The target here is an antibiotic biosynthesis monooxygenase from Alcaligenaceae, possibly one domain of a longer protein. The binder is an 82-residue helical minibinder.

Target sequence: MFVNLIYFPEIKKGKEEAFLAWFDESNRRLSSFPGFVRRTLLEPVSAGQYVGLIEHASKKTFMDMHHSPTQAELRMLGRSIFDGEPDPQFYEIVRGV

Starting design: MTDEELRALAVEYGEMFQDRGVDGDEAVALYKFFLKMSSKKKKKLLKLMKKLLKEFDKMDPKTREKEFKAVLDEAKKLAKNS

Modelled complex:
């Protein structure tokens, strides 16, 4: 299973509701792609940043979604929310239950 | 040109405007007007956006804001007549 931890930069003042709505819309639109498992938003317990946890069946299915026109549209729509760029980090699950 | 291809160009041009300092809320508004248009009007707006982008790097920030607002106003008119 392939995992993307996407580290969101600081959310612009007054954009918190727009960010949550944008993440929910991203979930709705991206959940129909082959290989989709789950998308969750993690709020920091202490100081820190929001993290998106994206799970896919494989690197290939993730990259097909990641490079899709749908993802490009969502990226364009979301740029007004952030001071900076989201930082995706990629993992494969090697142990778990 | 398919509707999906027209949208892909609008997304690309929207990113290029934002790279050049256009306010993100205004770029999103332009895209939302674009989505409401007929194919003919979508092509007309894309031509205006491309023309502006060709000259954008030569403009100061105040002129960029004025010229982008003019394109946004035109998009609003086109969307109402769709």

All the structures, contacts and binding effects below come from computer predictions; none was measured in a laboratory.

In the starting model, the binder's first two helices sit against a target helix running from P69 to S80, with the target's loop lysines K12 and K15 at one edge. On binder helix 1, V11 packs against A72, E73 and M76. E15 is the busiest residue: it packs on M76, hydrogen-bonds to that residue's backbone, and pairs its negative charge with R79, which its own backbone also hydrogen-bonds. Q18 and D19 sit near the same arginine. On helix 2, D25 forms a salt bridge with K15, V28 packs on L77, and Y31 lies on E73 and M76 while hydrogen-bonding to E73.

Each design below changes the best design so far, and its mutations are carried forward only if it comes out ahead.

### V28M

V28, on binder helix 2, packed on the target's L77. This mutation swapped a compact, branched side chain for a longer, flexible one. It was predicted to destabilize the complex badly, and the model settled on no reliable placement, so there are no new contacts to interpret. Methionine is still hydrophobic, so its different shape is the likelier problem.

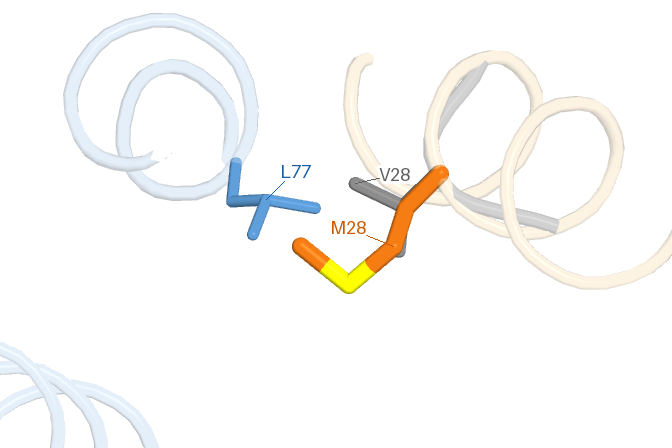
Close-up of V28M beside the target's L77, with the old side chain in gray, the new one in orange and the target in blue. Dashes in these pictures mark polar contacts in a single prediction; a bond that most other predictions lack is treated as absent in the text.

### Q18N + G24N

Q18 packed on R79 and its side chain hydrogen-bonded to the backbone of M76. G24, near the start of helix 2, made only slight contact with S80. With both changed to asparagine, predicted binding was greatly reduced and no dependable pose emerged. Asparagine is shorter than glutamine and may not have reached as far, but the pair can't be separated.

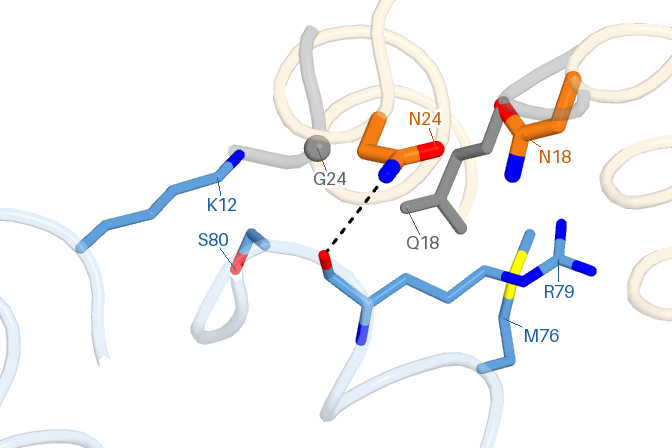
Close-up of Q18N + G24N, with K12, M76, R79 and S80 of the target.

### Q18I

Here position 18 changed alone, from glutamine, with its contacts to R79 and the M76 backbone, to isoleucine. The design came out ahead in the prediction and became the best design so far. I18 still packed on R79, now without the hydrogen bond to M76. Elsewhere, D25 added a salt bridge with K12 and packing on S80, and V28 also reached M76. In exchange, both E15 hydrogen bonds and the D19–R79 salt bridge disappeared. A plausible reason for the gain is that isoleucine packs against the arginine without having to bury a polar group.

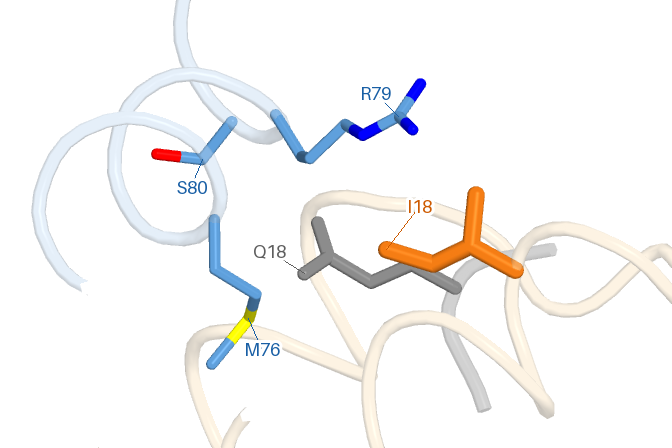
Close-up of Q18I, with M76, R79 and S80 of the target.

### E15S + A27K

In the new best design, E15 packed on M76 and held a salt bridge with R79. A27, on helix 2, had no steady target contact. Changing them to serine and lysine brought a large predicted loss, with no trustworthy pose. Serine can't replace the negative charge facing R79, which probably contributed, though the lysine's share is unknown.

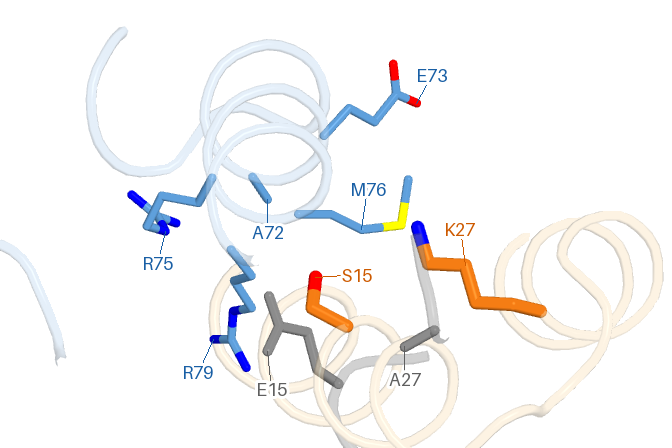
Close-up of E15S + A27K, with A72, E73, R75, M76 and R79 of the target.

### A27E + V28I

A27 still touched nothing steadily, while V28 now packed on M76, L77, R79 and S80. The double mutant fell far behind in the prediction. E27 only grazed M76, and I28 kept just L77. D25 lost K12 and S80, although E15 regained its hydrogen bond to the M76 backbone and D19 its salt bridge with R79. A charged side chain beside the hydrophobic M76 is a possible cause, but this design alone can't assign blame.

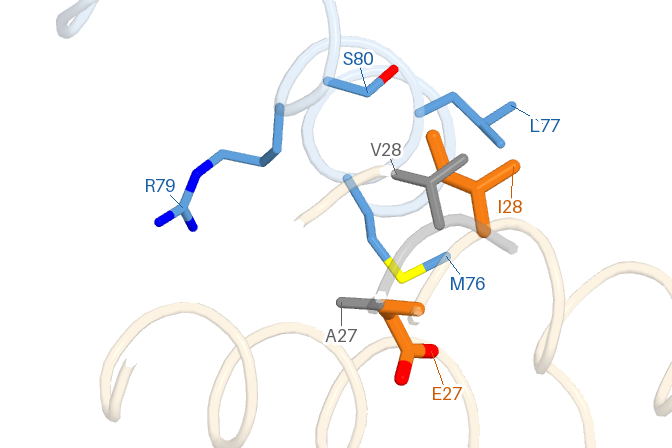
Close-up of A27E + V28I, with M76, L77, R79 and S80 of the target.

### V28I

This design took the V28 change by itself, starting from the same four-residue contact. Predicted binding was essentially unchanged, so the best design so far stayed in place. The contacts shifted much as before: I28 packed on L77 alone, D25 lost K12 and S80, and E15 and D19 strengthened their hold around M76 and R79. Isoleucine is also hydrophobic and branched, which may be why it was tolerated. The comparison also points to A27E as the costly part of the preceding pair.

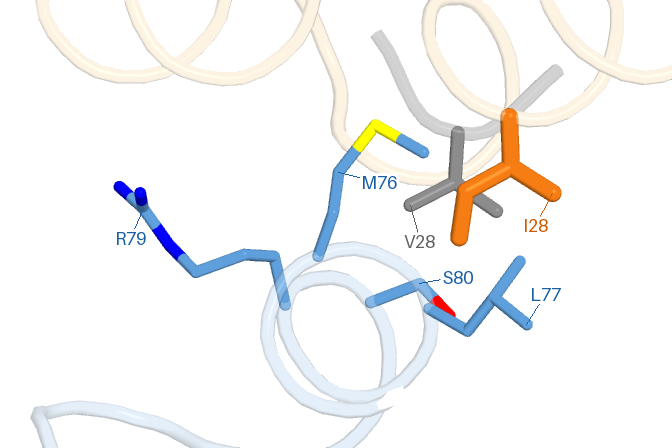
Close-up of V28I, with M76, L77, R79 and S80 of the target.

### I18W + V28K

I18 packed on R79, and V28 on M76, L77, R79 and S80. Putting tryptophan at the first position and lysine at the second was predicted to destabilize the complex severely, leaving no pose worth reading. Lysine would bring positive charge close to R79 in place of a hydrophobic contact, a likely handicap. The effect of the bulky tryptophan can't be isolated.

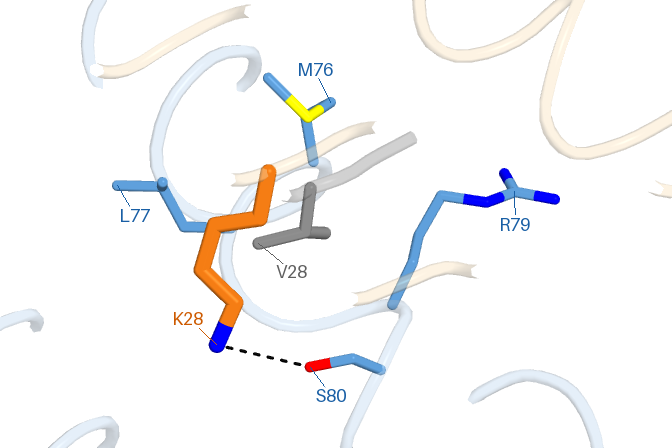
Close-up of V28K from this double mutant, with M76, L77, R79 and S80 of the target.

### V28L + L35W

V28 had its usual four contacts, while L35, farther along helix 2, only brushed E73. The pair came out far behind in the prediction, and the binder shifted on the target. L28 now packed on the target's A21 and E25. W35 gained a hydrogen bond to E73 and packing on E25, R29, E73 and L77, but D25 lost both lysines and S80. More contact at position 35 didn't make up for the altered pose, and which mutation caused the shift is unclear.

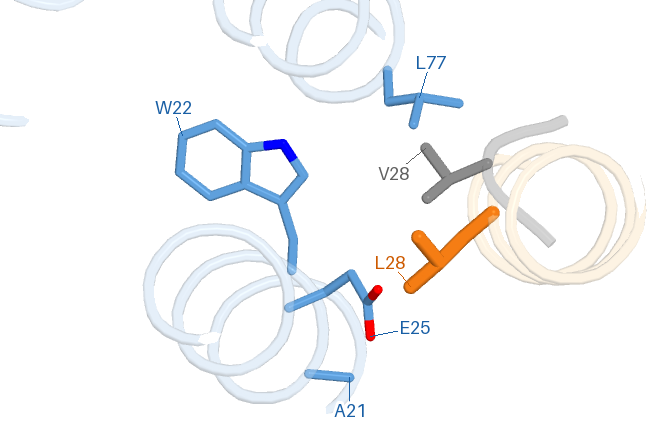
Close-up of V28L, with the earlier binder laid onto the new pose and A21, W22, E25 and L77 of the target.

### V11L + E15K

V11 packed on A72, E73 and M76; E15 packed on M76 and paired with R79. Together, these mutations caused a large predicted loss and another shift in pose. L11 kept A72 and M76. K15 sat near R79, positive beside positive, and paired with the target's E85 instead, while D25 lost its lysine contacts. Charge repulsion at R79 is the simplest explanation, though V11L may have contributed.

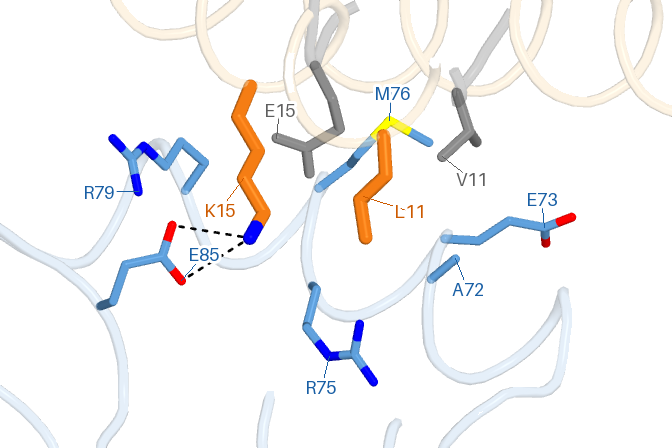
Close-up of V11L + E15K, with A72, E73, R75, M76, R79 and E85 of the target.

### E15Q

Glutamine is close to glutamate in size but carries no charge, so this was a clean test of the E15–R79 salt bridge and the packing on M76. Predicted binding was reduced, though less drastically than in the double mutants at this site. Q15 made only faint contact with M76 and R79. Losing the negative charge is the likely reason.

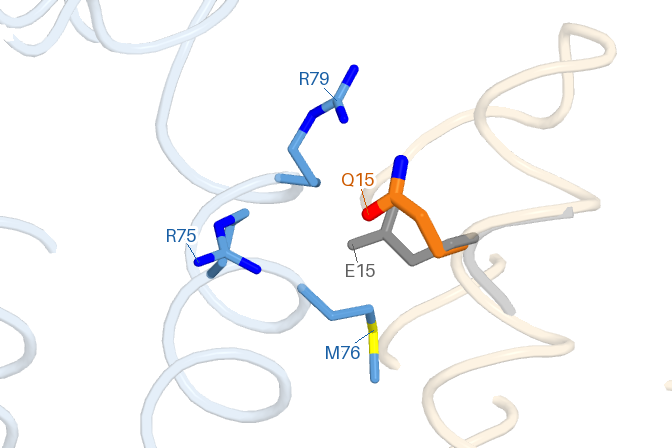
Close-up of E15Q, with R75, M76 and R79 of the target.

### D25E + V28T

D25 bridged K12 and K15 and packed on S80; V28 packed on M76, L77, R79 and S80. The double mutant came out behind in the prediction. E25 kept all of D25's contacts, and T28 hydrogen-bonded to the backbones of M76 and S80 while packing on L77 and S80. Since the acid's contacts survived, the more polar threonine is the likelier weak point, but this pair doesn't prove it.

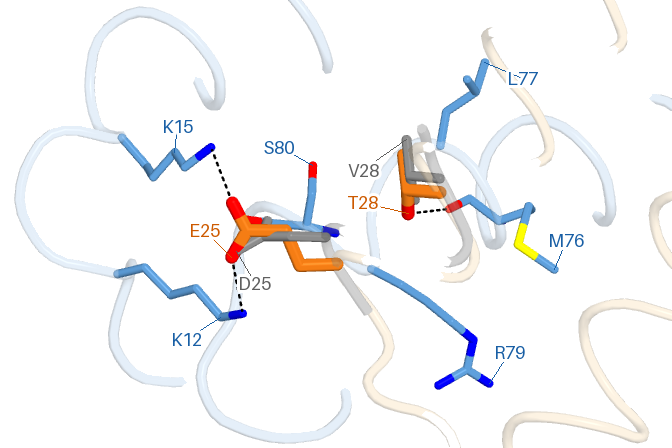
Close-up of D25E + V28T, with K12, K15, M76, L77, R79 and S80 of the target.

### V11A + E15S

Both helix 1 positions were trimmed: V11, which packed on A72, E73 and M76, and E15, which packed on M76 and paired with R79. The result was a large predicted loss. A11 kept A72 and M76 but not E73, and S15 had only slight contact with M76 and R79. D19 also ended up near E85, where like charges repel. Lost side-chain bulk and lost charge both fit the result, and their shares can't be divided.

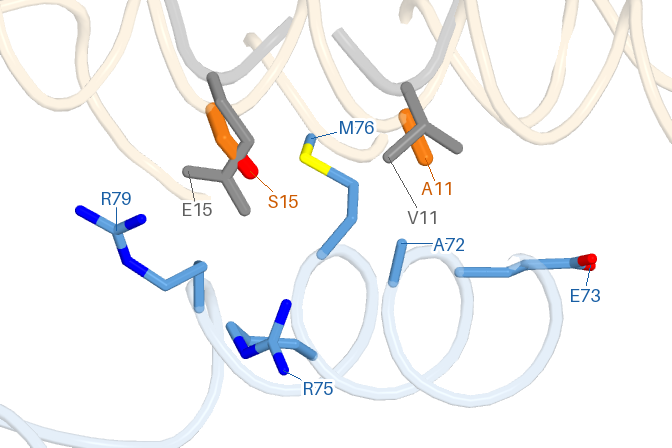
Close-up of V11A + E15S, with A72, E73, R75, M76 and R79 of the target.

### R64K

R64 lies on helix 4 and had no steady target contact. Replacing it with lysine left predicted binding about the same. K64 touched nothing either, although V28 and Y31 no longer packed on M76 in this model. A like-for-like charge swap away from the interface would be expected to matter little.

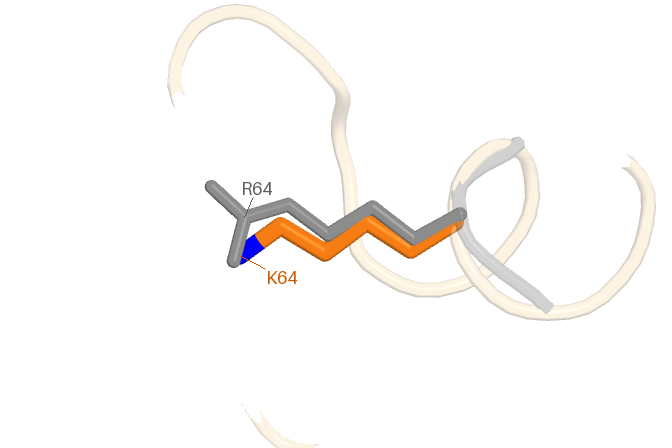
Close-up of R64K, with no target residue near enough to be drawn.

### G24L

G24 had slight contact with R79 and S80. Leucine at this position was predicted to destabilize the complex strongly, and no convincing pose remained. With glycine having no side chain, leucine's added bulk may simply not have fitted here.

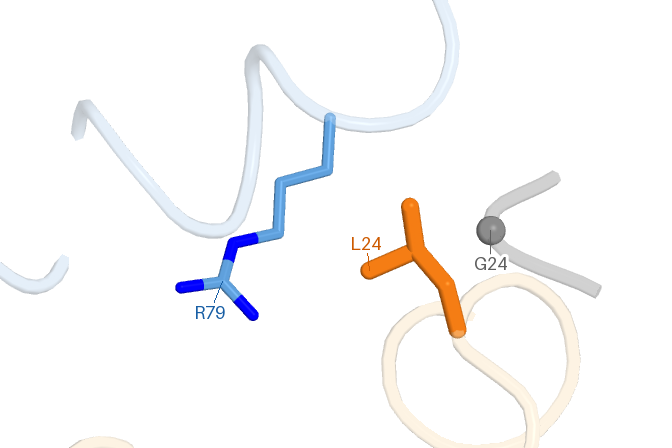
Close-up of G24L, with R79 of the target.

### L35N

L35 only brushed E73, and this mutation exchanged its hydrophobic side chain for a polar one. The prediction showed no real difference. N35 touched E73 just as lightly, which suggests that the leucine had contributed little to binding.

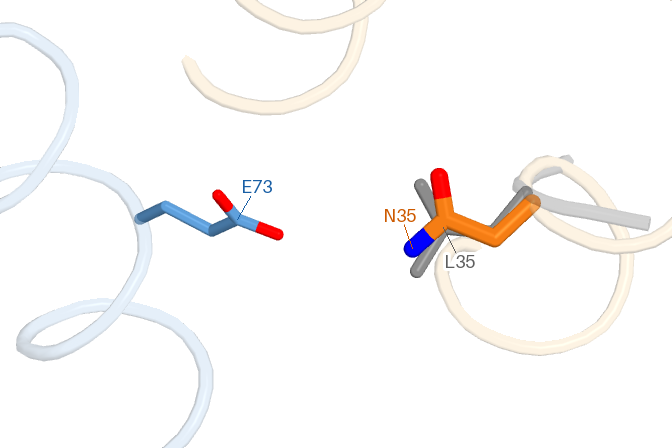
Close-up of L35N, with E73 of the target.

### A27F

A27 had no steady contact, so phenylalanine offered a large new hydrophobic surface. Predicted binding was reduced. F27 did pack on M76, but V28 lost its own contact there and D25 lost K12, while D19 regained R79. The ring may have crowded its neighbors, gaining one contact at the expense of others.

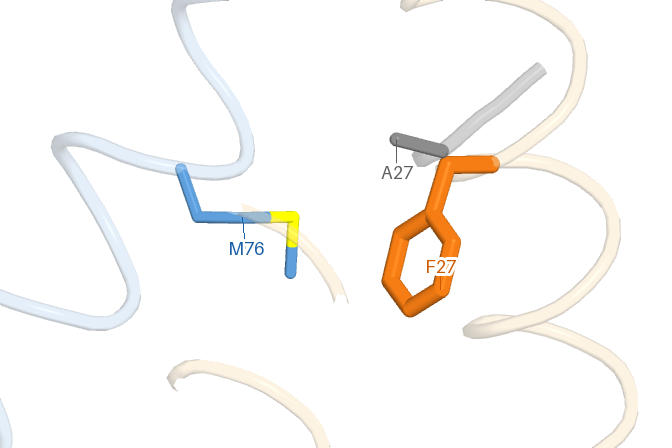
Close-up of A27F, with M76 of the target.

### V28T

This time threonine replaced V28, with its contacts to M76, L77, R79 and S80, and nothing else changed. The design was predicted to bind less well. T28 packed only on L77, and D25 lost S80, though D19 regained its salt bridge with R79. Threonine is similar in size to valine but more polar, so reduced hydrophobicity is the probable cause.

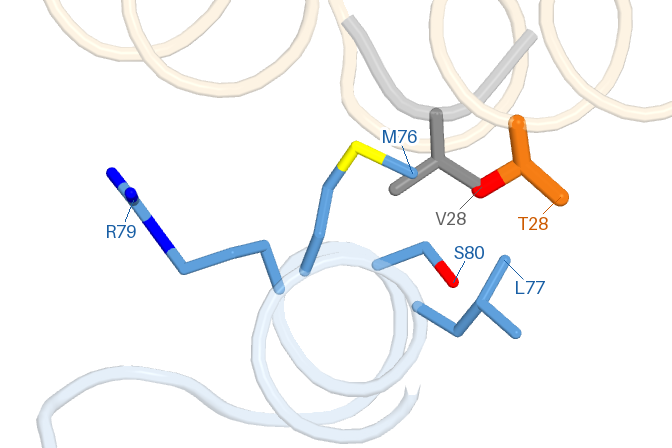
Close-up of V28T, with M76, L77, R79 and S80 of the target.

### E15L

Leucine kept a sizeable side chain at position 15 but removed the charge that paired with R79. The design came out behind in the prediction. L15 still packed on M76, so the missing salt bridge is the likely cost. V28 also lost its contact with M76.

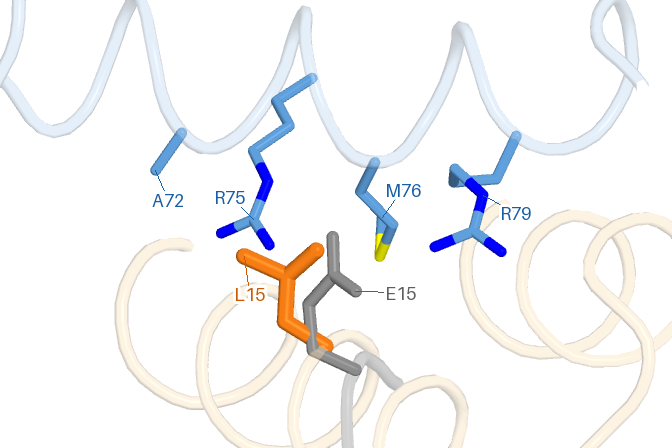
Close-up of E15L, with A72, R75, M76 and R79 of the target.

### R20N + G24P

R20, at the end of helix 1, had no steady target contact, and G24 only skimmed R79 and S80. With asparagine and proline in their places, the complex was predicted to be more stable, and this became the best design so far. N20 still touched nothing, while P24 packed on R79 and S80. D19 regained its salt bridge with R79, although D25 lost K12 and S80 and V28 lost M76. Proline is compact and rigid, and often tolerated near the start of a helix, so it may have added contact without leucine's bulk. R20N was never tested alone, so its share remains open.

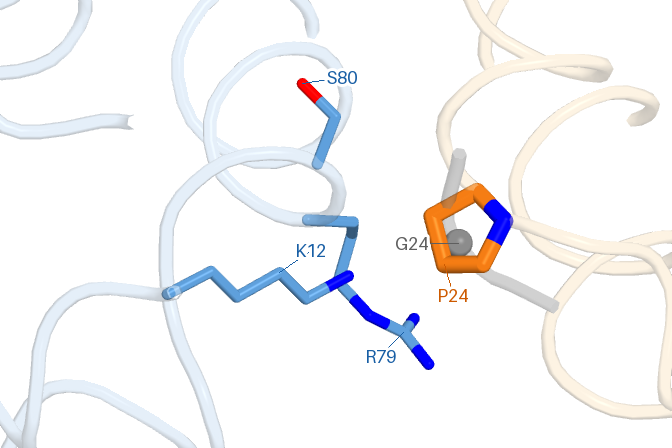
Close-up of G24P, with K12, R79 and S80 of the target.

### What this target wants from a binder

The overall best is this last design, which carries Q18I, R20N and G24P. It has a large predicted gain over the starting design and a confidently modelled interface.

Final design: MTDEELRALAVEYGEMFIDNGVDPDEAVALYKFFLKMSSKKKKKLLKLMKKLLKEFDKMDPKTREKEFKAVLDEAKKLAKNS

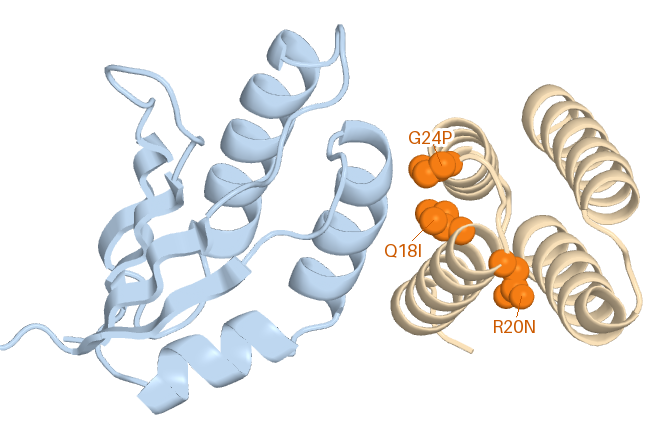
The whole final complex, with the target in pale blue, the binder in pale orange and the side chains that differ from the start as orange spheres.

The predictions favor a binder that puts an acid against R79 and hydrophobic side chains along the M76–L77 face. Position 15 wants glutamate: glutamine and leucine each lost ground alone, and serine and lysine appeared only in designs that fared much worse. Position 28 wants a branched hydrophobic residue. Valine and isoleucine were about equal, while methionine and threonine were worse; leucine and lysine failed only in company, so their verdict is less certain.

At position 18, isoleucine against R79 beat glutamine. Position 24 favors something compact: proline was in the improved pair, while leucine failed alone. Position 27 is best left as alanine, since phenylalanine was worse and glutamate appeared costly. V11 is probably best kept too, though it was changed only alongside E15.

An acid at position 25 suits K12 and K15, and D19 and Y31 make sensible contacts with R79 and E73, but neither D19 nor Y31 was ever varied. Positions 35 and 64 tolerated the single changes tried, leaving some freedom there. The main things to avoid are positive charge near R79, polar side chains in place of V28, and bulk where the helices sit close to the target. As A27F and L35W showed, a new contact is no guarantee of better predicted binding if it comes with losses elsewhere.